Tuning an antibody against a peptidase S24-like protein

The target, a peptidase S24-like protein from Eubacteriales: MRNTSLEEELRSGKTCVSTTVGDSMEPMLRNRKDTIIIEPVHGRLKRYDLPLYRRPDGKYVLHRILHVKKNGYVICGDNRWWKENVPDEWIVGVVTEFYRGEEHIYITDRKYRLYVHLWCDFFWIRVLILRVKHILQRIKKK

The starting antibody Fv: VH: QVQLVQSGAEVKKPGSSVKVSCKASGGSFGKSTIHWVRQAPGQGLEWIGRIKTSSDETNYNQKFKGRATITADKSTSTAYMELSSLRSEDTAVYYCARLPPPPPHFFDYWGQGTLVTVSS VL: QIQLTQSPSSLSASVGDRVTITCSASSSVYSNYWYQQKPGKAPKAWIYYTSNLVSGVPSRFSGSGSGTDYTLTISSLQPEDFATYYCQQKYGPIITFGGGTKVEIK

Here is the predicted structure of the unmutated complex.
């Protein structure tokens, strides 16, 4: 069996399967509950795509494209409100299908596309919701 | 052990309908996707459609839309493919095949095939 | 719907030969699958996710490719490799098969 990293397999043209870690893509992709299928990238990505990318500090991130730029993207996690500029060269793969628990979901599915459009197109509402949640969580811990 | 057992061969007249069954055993039928693929004599594989058994969601090859109907019965772990308005070119072996719930996503189990002969 | 073109449609080769089968998609796809079918039997999964061998597939088989062009290679053809090979791709739930390549042993 190979001892290659996820990035090495993706760059060799192989499809990879991984379990989600972290809460940055909630509510759609849940921490340690869901399985994603990551494909190699062949060209430019589109708005709403879910790339896997590697930052210069070596951290791997799975967030959603909000806007396509000439040489990169504006990216934000579904459970975040801060945006990041990500150049093309950081991109290592893209999610094309996943399992929410045992439910198999394709990025072409109607319900998935509805979620993505609503959550991304009404971004300022998302920011409001998330900031309120953050404040309430701090109050509960105190 | 997963097995897919299909109904027996059928001879049909043009203009009639055929309904082929595919009974699954030893697996997670209600969590898998069942696909139907046919193969005319001496020809290649042709995808007809699929059903996601958890939700009854279907998708069809556009060639067969309007003629093919795929259904599933979770209580008996059986999928069905009905093809209407049969023509001689519909003579083929019809296969059911499974996409498993967890990755990797390839057709891991196939039925034995059902020969449908449409003769004038 | 994506169209897949396999080449050649048939070939004849000797035991020990290196055999290469190609599969071209009408537009870029993410990964590619291969199925082996022997006469009178249902197809068997052979290669998934472009280059991964299904359990039990001999190591003489390999797959490669990206974008629109994919290959299946048999490094040293054996008598049991006589079969028809189909490439397959998917777009969401939609499946397309290539026309098949019949491999005959001389």
């Amino acid at each position: 069996m190979r001892n290659t990293s996820l990035e090495e397999e993706l760059r060799s043209g192989k499809t990879c399967v991984s379990t989600t870690v972290g809460d940055s893509m909630e509510p759609m992709l849940r921490n340690r509950k869901d399985t994603i299928i990551i494909e190699p990238v062949h060209g430019r990505l589109k708005r709403y795509d879910l790339p896997l990318y590697r930052r210069p500090d070596g951290k791997y991130v799975l967030h959603r494209i909000l806007h396509v730029k000439k040489n990169g993207y504006v990216i934000c996690g579904d459970n975040r409100w801060w945006k990041e500029n990500v150049p093309d060269e950081w991109i290592v793969g893209v999610v094309t299908e996943f399992y929410r628990g045992e439910e198999h979901i394709y990025i072409t599915d109607r319900k998935y596309r509805l979620y993505v459009h609503l959550w991304c197109d009404f971004f300022w509402i998302r920011v409001l919701i998330l900031r309120v949640k953050h404040i309430l969580q701090r109050i509960k811990k105190k | 052990q997963v097995q897919l057992v299909q109904s027996g061969a059928e001879v049909k007249k043009p203009g009639s309908s055929v309904k082929v069954s595919c009974k699954a055993s030893g697996g997670s039928f209600g969590k898998s996707t069942i696909h139907w693929v046919r193969q005319a004599p001496g020809q290649g594989l042709e995808w007809i459609g699929r059903i996601k058994t958890s939700s009854d969601e279907t998708n069809y090859n556009q060639k067969f839309k309007g003629r093919a109907t795929i259904t599933a019965d979770k209580s008996t772990s059986t999928a069905y493919m009905e093809l209407s308005s049969l023509r001689s070119e519909d003579t083929a072996v019809y296969y059911c095949a499974r996409l498993p719930p967890p990755p990797p996503h390839f057709f891991d189990y196939w039925g034995q095939g059902t020969l449908v002969t449409v003769s004038s | 719907q994506i169209q897949l073109t396999q080449s050649p449609s048939s070939l004849s080769a000797s035991v020990g030969d290196r055999v290469t089968i190609t599969c071209s998609a009408s537009s870029s796809v993410y990964s590619n699958y291969w199925y082996q079918q022997k006469p009178g039997k249902a197809p068997k999964a052979w290669i998934y996710y472009t280059s991964n061998l299904v359990s039990g597939v001999p190591s003489r088989f390999s797959g490669s490719g990206s974008g629109t062009d994919y290959t299946l290679t048999i490094s040293s053809l054996q008598p049991e490799d006589f079969a028809t090979y189909y490439c397959q791709q998917k777009y969401g739930p939609i499946i397309t098969f290539g026309g098949g390549t019949k491999v005959e042993i001389k």

The site spans target strands bearing nonpolar V17 and I37, aromatic Y99, H104 and Y106, and acidic E39, E97 and E103, with E102 and D109 in nearby loops. Antibody residues are always marked heavy or light, and all others are the target's. Numbering is sequential along each chain. Every structure and binding effect here is a computed estimate, not a measurement.

Q: True or false: heavy S54->D with light S28->R weakens binding.

A: True, predicted binding weakens. The serines only graze E103 and H42, respectively, and the mutant cannot be placed reliably, so contacts offer no explanation. The starting design remains the current lead.

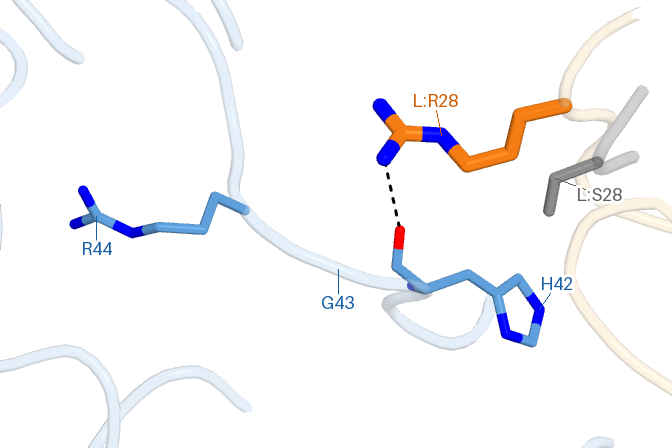
Light S28->R near target H42, G43 and R44, with the old side chain gray, the new one orange and target residues blue. Here and below, any dashes link polar atoms that lie close in one sampled model; the text follows the consensus of the predictions, so the two can differ.

Q: Does light S51->E strengthen binding?

A: No, predicted binding gets far weaker. The serine lightly touches K14, so a glutamate might seem a natural partner, but the mutant has no dependable pose and the cause is unclear. It is dropped.

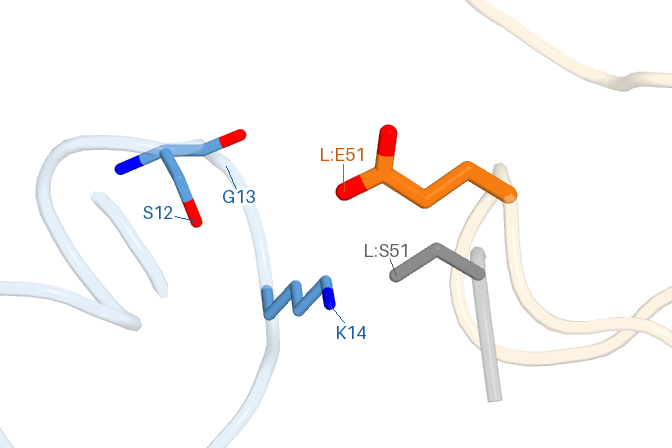
Light S51->E near target S12, G13 and K14.

Q: Where does heavy S55->D with heavy H105->R stand relative to the current lead?

A: Ahead in predicted binding, so both mutations are kept. The histidine hydrogen-bonds to E97 and Y99, while arginine forms a salt bridge with E97 and hydrogen-bonds to Y99 and H104. That pairing plausibly outweighs placing heavy D55 near the like charge of E103, though neither mutation is tested alone.

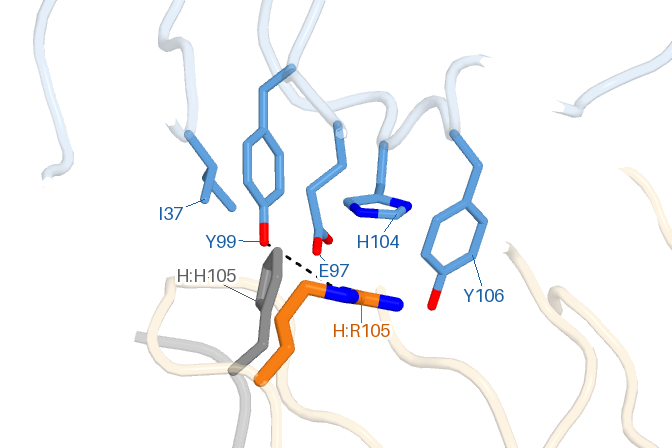
Heavy H105->R among target E97, Y99 and H104.

Q: So if I introduce light K90->L and light G92->R, does binding go down?

A: Yes, it is predicted to drop. Leucine gives up the lysine's salt bridge to E97, and light Y91 leaves T108. The arginine bridges to E39 and E97 and lies against T96 and Y106, yet these gains apparently fail to compensate. The current lead stays.

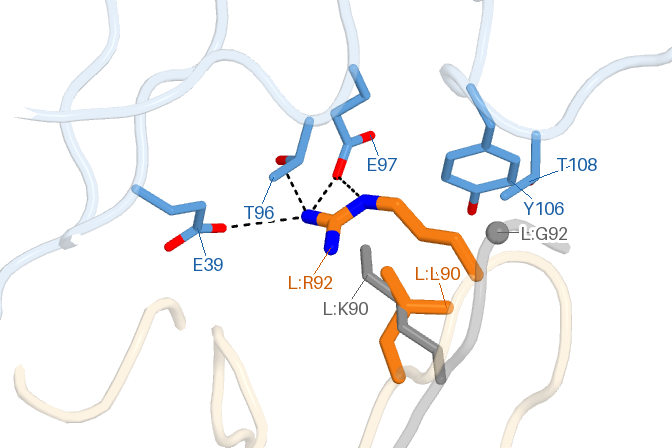
Light G92->R and light K90->L near target E39, T96, E97 and Y106.

Q: Does heavy P102->I sacrifice binding strength?

A: No, predicted strength is about the same. Both side chains merely brush Y99, which suggests little depends on them. The proline stays.

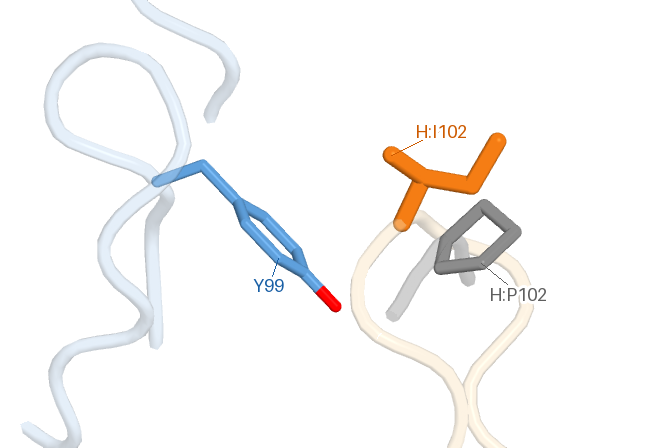
Heavy P102->I beside target Y99.

Q: True or false: heavy P101->M with light P93->S makes a weaker binder.

A: True, a far weaker one in the prediction, with no reliable pose. In the current lead, the backbone of heavy P101 hydrogen-bonds to Y99, and light P93 rests on Y106. These rigid prolines may hold their loops in shape, and both are retained.

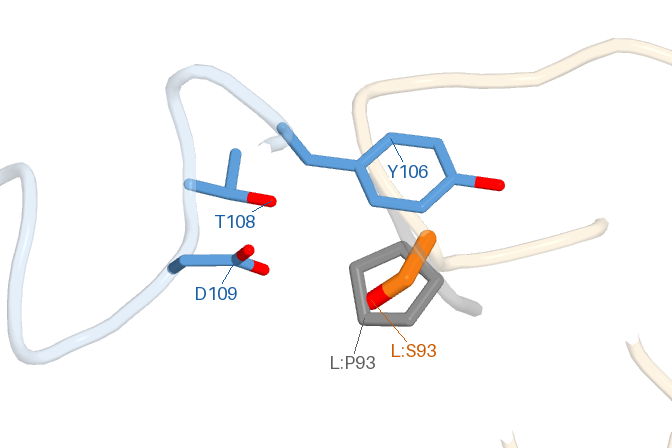
Light P93->S near target Y106, T108 and D109.

Q: Does light G92->V strengthen binding?

A: Yes, modelled binding strengthens, and this becomes the current lead. Glycine scarcely reaches Y106 and T108, whereas valine nestles against T96 and Y106, probably filling spare room. Heavy R50 also gains contact with Y106 and heavy K52 a salt bridge to D109, although light Y91 leaves T108.

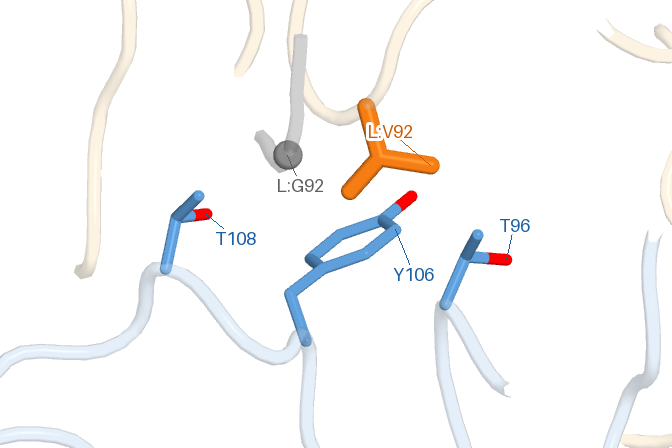
Light G92->V near target T96, Y106 and T108.

Q: Where does heavy E57->D stand against the current lead?

A: Behind in predicted binding, so it is dropped. Glutamate lies against D109 and R110 and hydrogen-bonds to the R110 backbone. The shorter aspartate trades these contacts for a salt bridge with R110 while staying near D109, perhaps keeping the repulsion without the compensating fit.

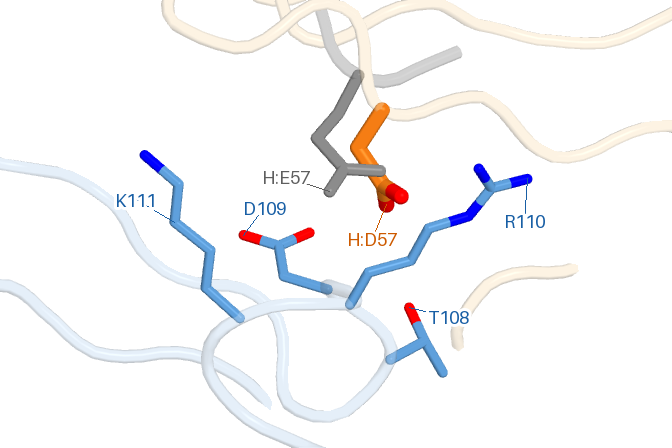
Heavy E57->D near target D109, R110 and K111.

Q: So if I introduce light S31->D and light Y91->F, does binding go down?

A: Yes, it is expected to fall sharply. Aspartate keeps the serine's hydrogen bond to T15 but brings negative charge near E39. Phenylalanine, lacking the hydroxyl, loses the tyrosine's hydrogen bond to K46. Either could be costly, and neither is kept.

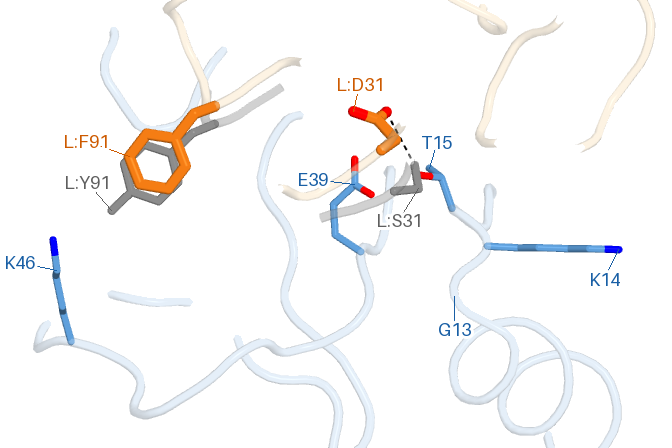
Light S31->D and light Y91->F with target T15, E39 and K46.

Q: Does heavy K31->A with light V92->G sacrifice binding strength?

A: Yes, much predicted strength is lost, and the current lead stands. Alanine removes a salt bridge to E102, and glycine undoes the packing against T96 and Y106. The valine has already helped alone, but the lysine's share is not isolated.

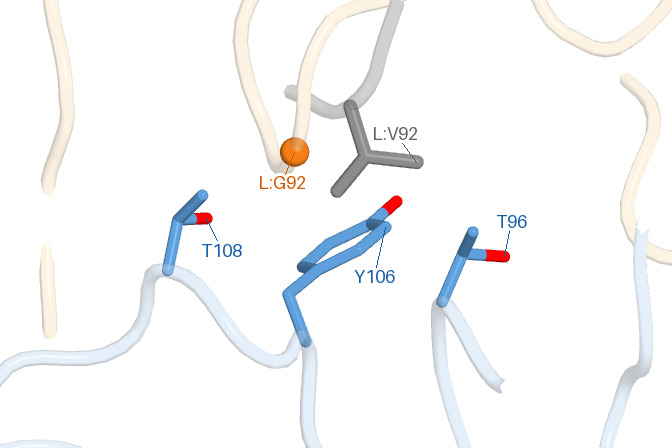
Light V92->G near target T96, Y106 and T108.

Q: True or false: heavy R105->H with light S31->F weakens binding.

A: True, computed binding is far weaker, and no trustworthy pose emerges. The pair removes the arginine that bridges to E97 and the serine that bonds to T15. The starting design docks with this histidine, so the bulky phenylalanine is a suspect, though unproven. Both are discarded.

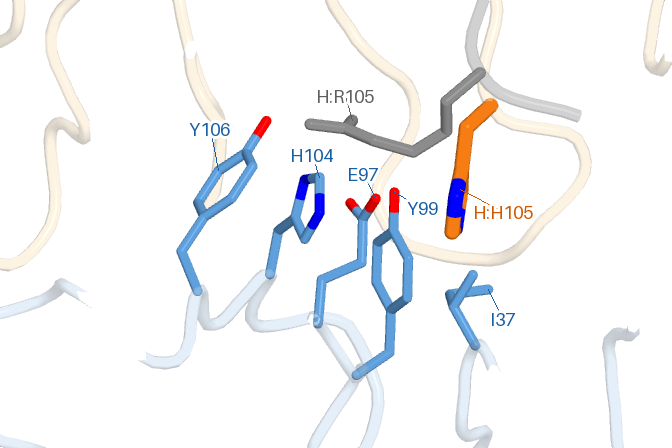
Heavy R105->H among target E97, H104 and Y106.

Q: Does heavy P102->I with light Y49->T strengthen binding?

A: No, predicted binding gets much weaker, with the pose uncertain. The isoleucine alone makes little difference in an earlier mutant, which points to the loss of the tyrosine's broad ring against T15. The current lead is unchanged.

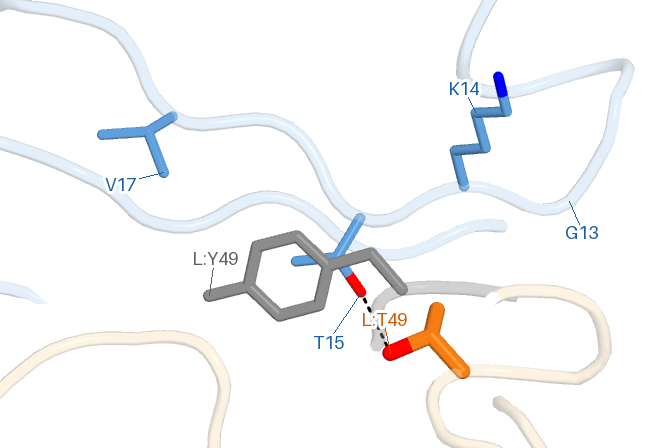
Light Y49->T near target K14, T15 and V17.

Q: Where does heavy E57->T with heavy P102->S stand relative to the current lead?

A: Roughly level in predicted binding, and it is not adopted. Serine, like proline, just skims Y99. Threonine loses the glutamate's contacts with D109 and R110 but also its repulsion from D109, so the effects may cancel.

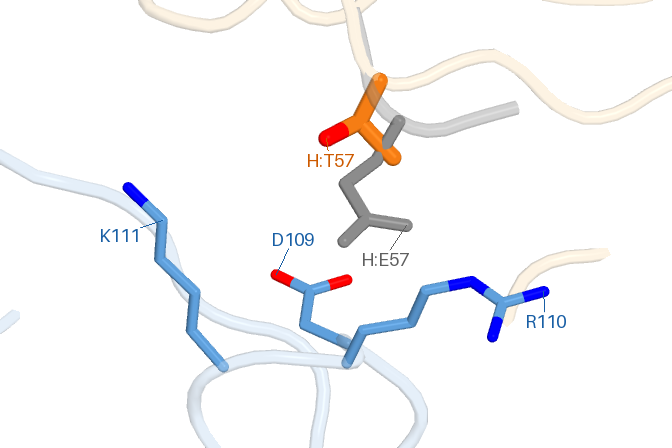
Heavy E57->T near target D109, R110 and K111.

Q: So if I introduce heavy T33->D and heavy R105->Q, does binding go down?

A: No, it is predicted to rise, and both join the current lead. Threonine has no steady contact, whereas aspartate touches and hydrogen-bonds to H104. Glutamine replaces the E97 salt bridge with a hydrogen bond, still bonds to H104, and fits against I37 and Y99. Heavy K52 also gains a salt bridge to E103. Fit may matter more than positive charge at heavy 105, but the credit cannot be divided.

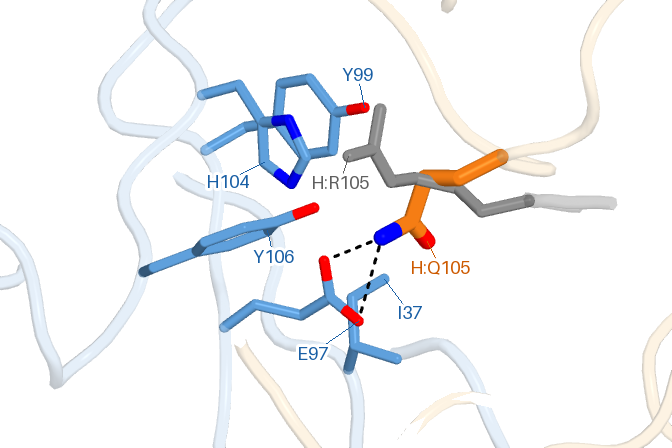
Heavy R105->Q among target I37, E97, Y99 and H104.

Q: Does heavy P103->D with light V29->L sacrifice binding strength?

A: Yes, predicted strength falls, so neither is kept. Leucine preserves the valine's backbone hydrogen bond to H42, but aspartate abandons the proline's seat on V17, T35, I37 and Y99. A charge probably suits this largely nonpolar patch poorly.

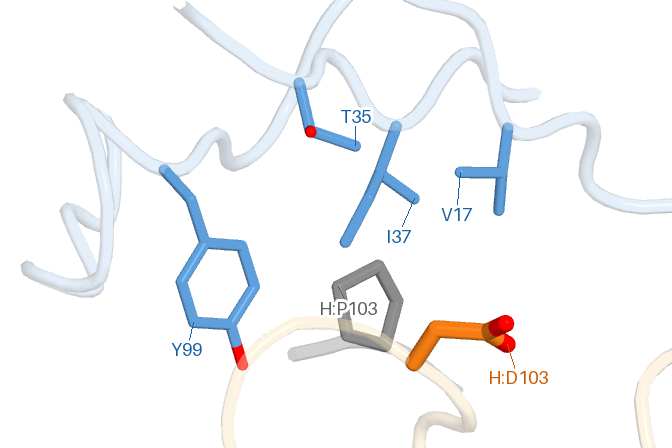
Heavy P103->D near target V17, T35, I37 and Y99.

The best design carries heavy T33->D, heavy S55->D, heavy H105->Q and light G92->V. It is predicted to bind far better than the start, with a confidently modelled interface.

Its sequence: VH: QVQLVQSGAEVKKPGSSVKVSCKASGGSFGKSDIHWVRQAPGQGLEWIGRIKTSDDETNYNQKFKGRATITADKSTSTAYMELSSLRSEDTAVYYCARLPPPPPQFFDYWGQGTLVTVSS VL: QIQLTQSPSSLSASVGDRVTITCSASSSVYSNYWYQQKPGKAPKAWIYYTSNLVSGVPSRFSGSGSGTDYTLTISSLQPEDFATYYCQQKYVPIITFGGGTKVEIK

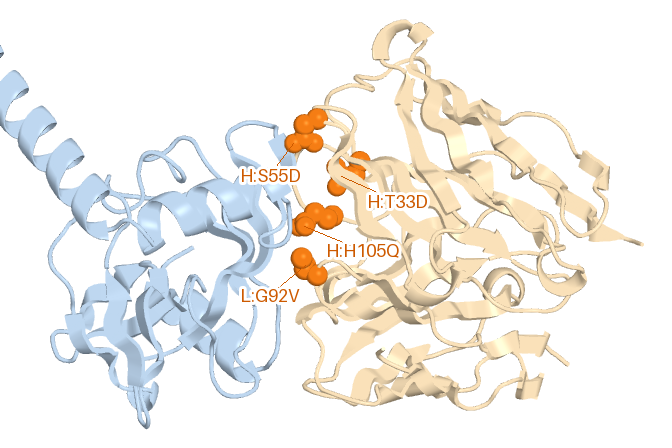
The final complex, with the target pale blue, the antibody pale orange and side chains that differ from the start as orange spheres.

For this target, the predictions favor compact nonpolar side chains against the strands: heavy P103 on the V17 and I37 patch, and light V92 on T96 and Y106. They favor hydrogen-bonding partners around H104 and E97, supplied by heavy D33 and heavy Q105 together. Positive side chains meet the target's acids, with heavy K31 at E102, heavy R50 and heavy K52 at D109, and light K90 at E97.

Mostly on the evidence of paired mutations, they also favor keeping heavy P101, light P93, light Y49 and the small, polar light S31, while heavy 102 tolerates change. They argue against acids at light 31, light 51 and heavy 103, and against shortening heavy E57 to aspartate. A new salt bridge alone is no assurance of better predicted binding.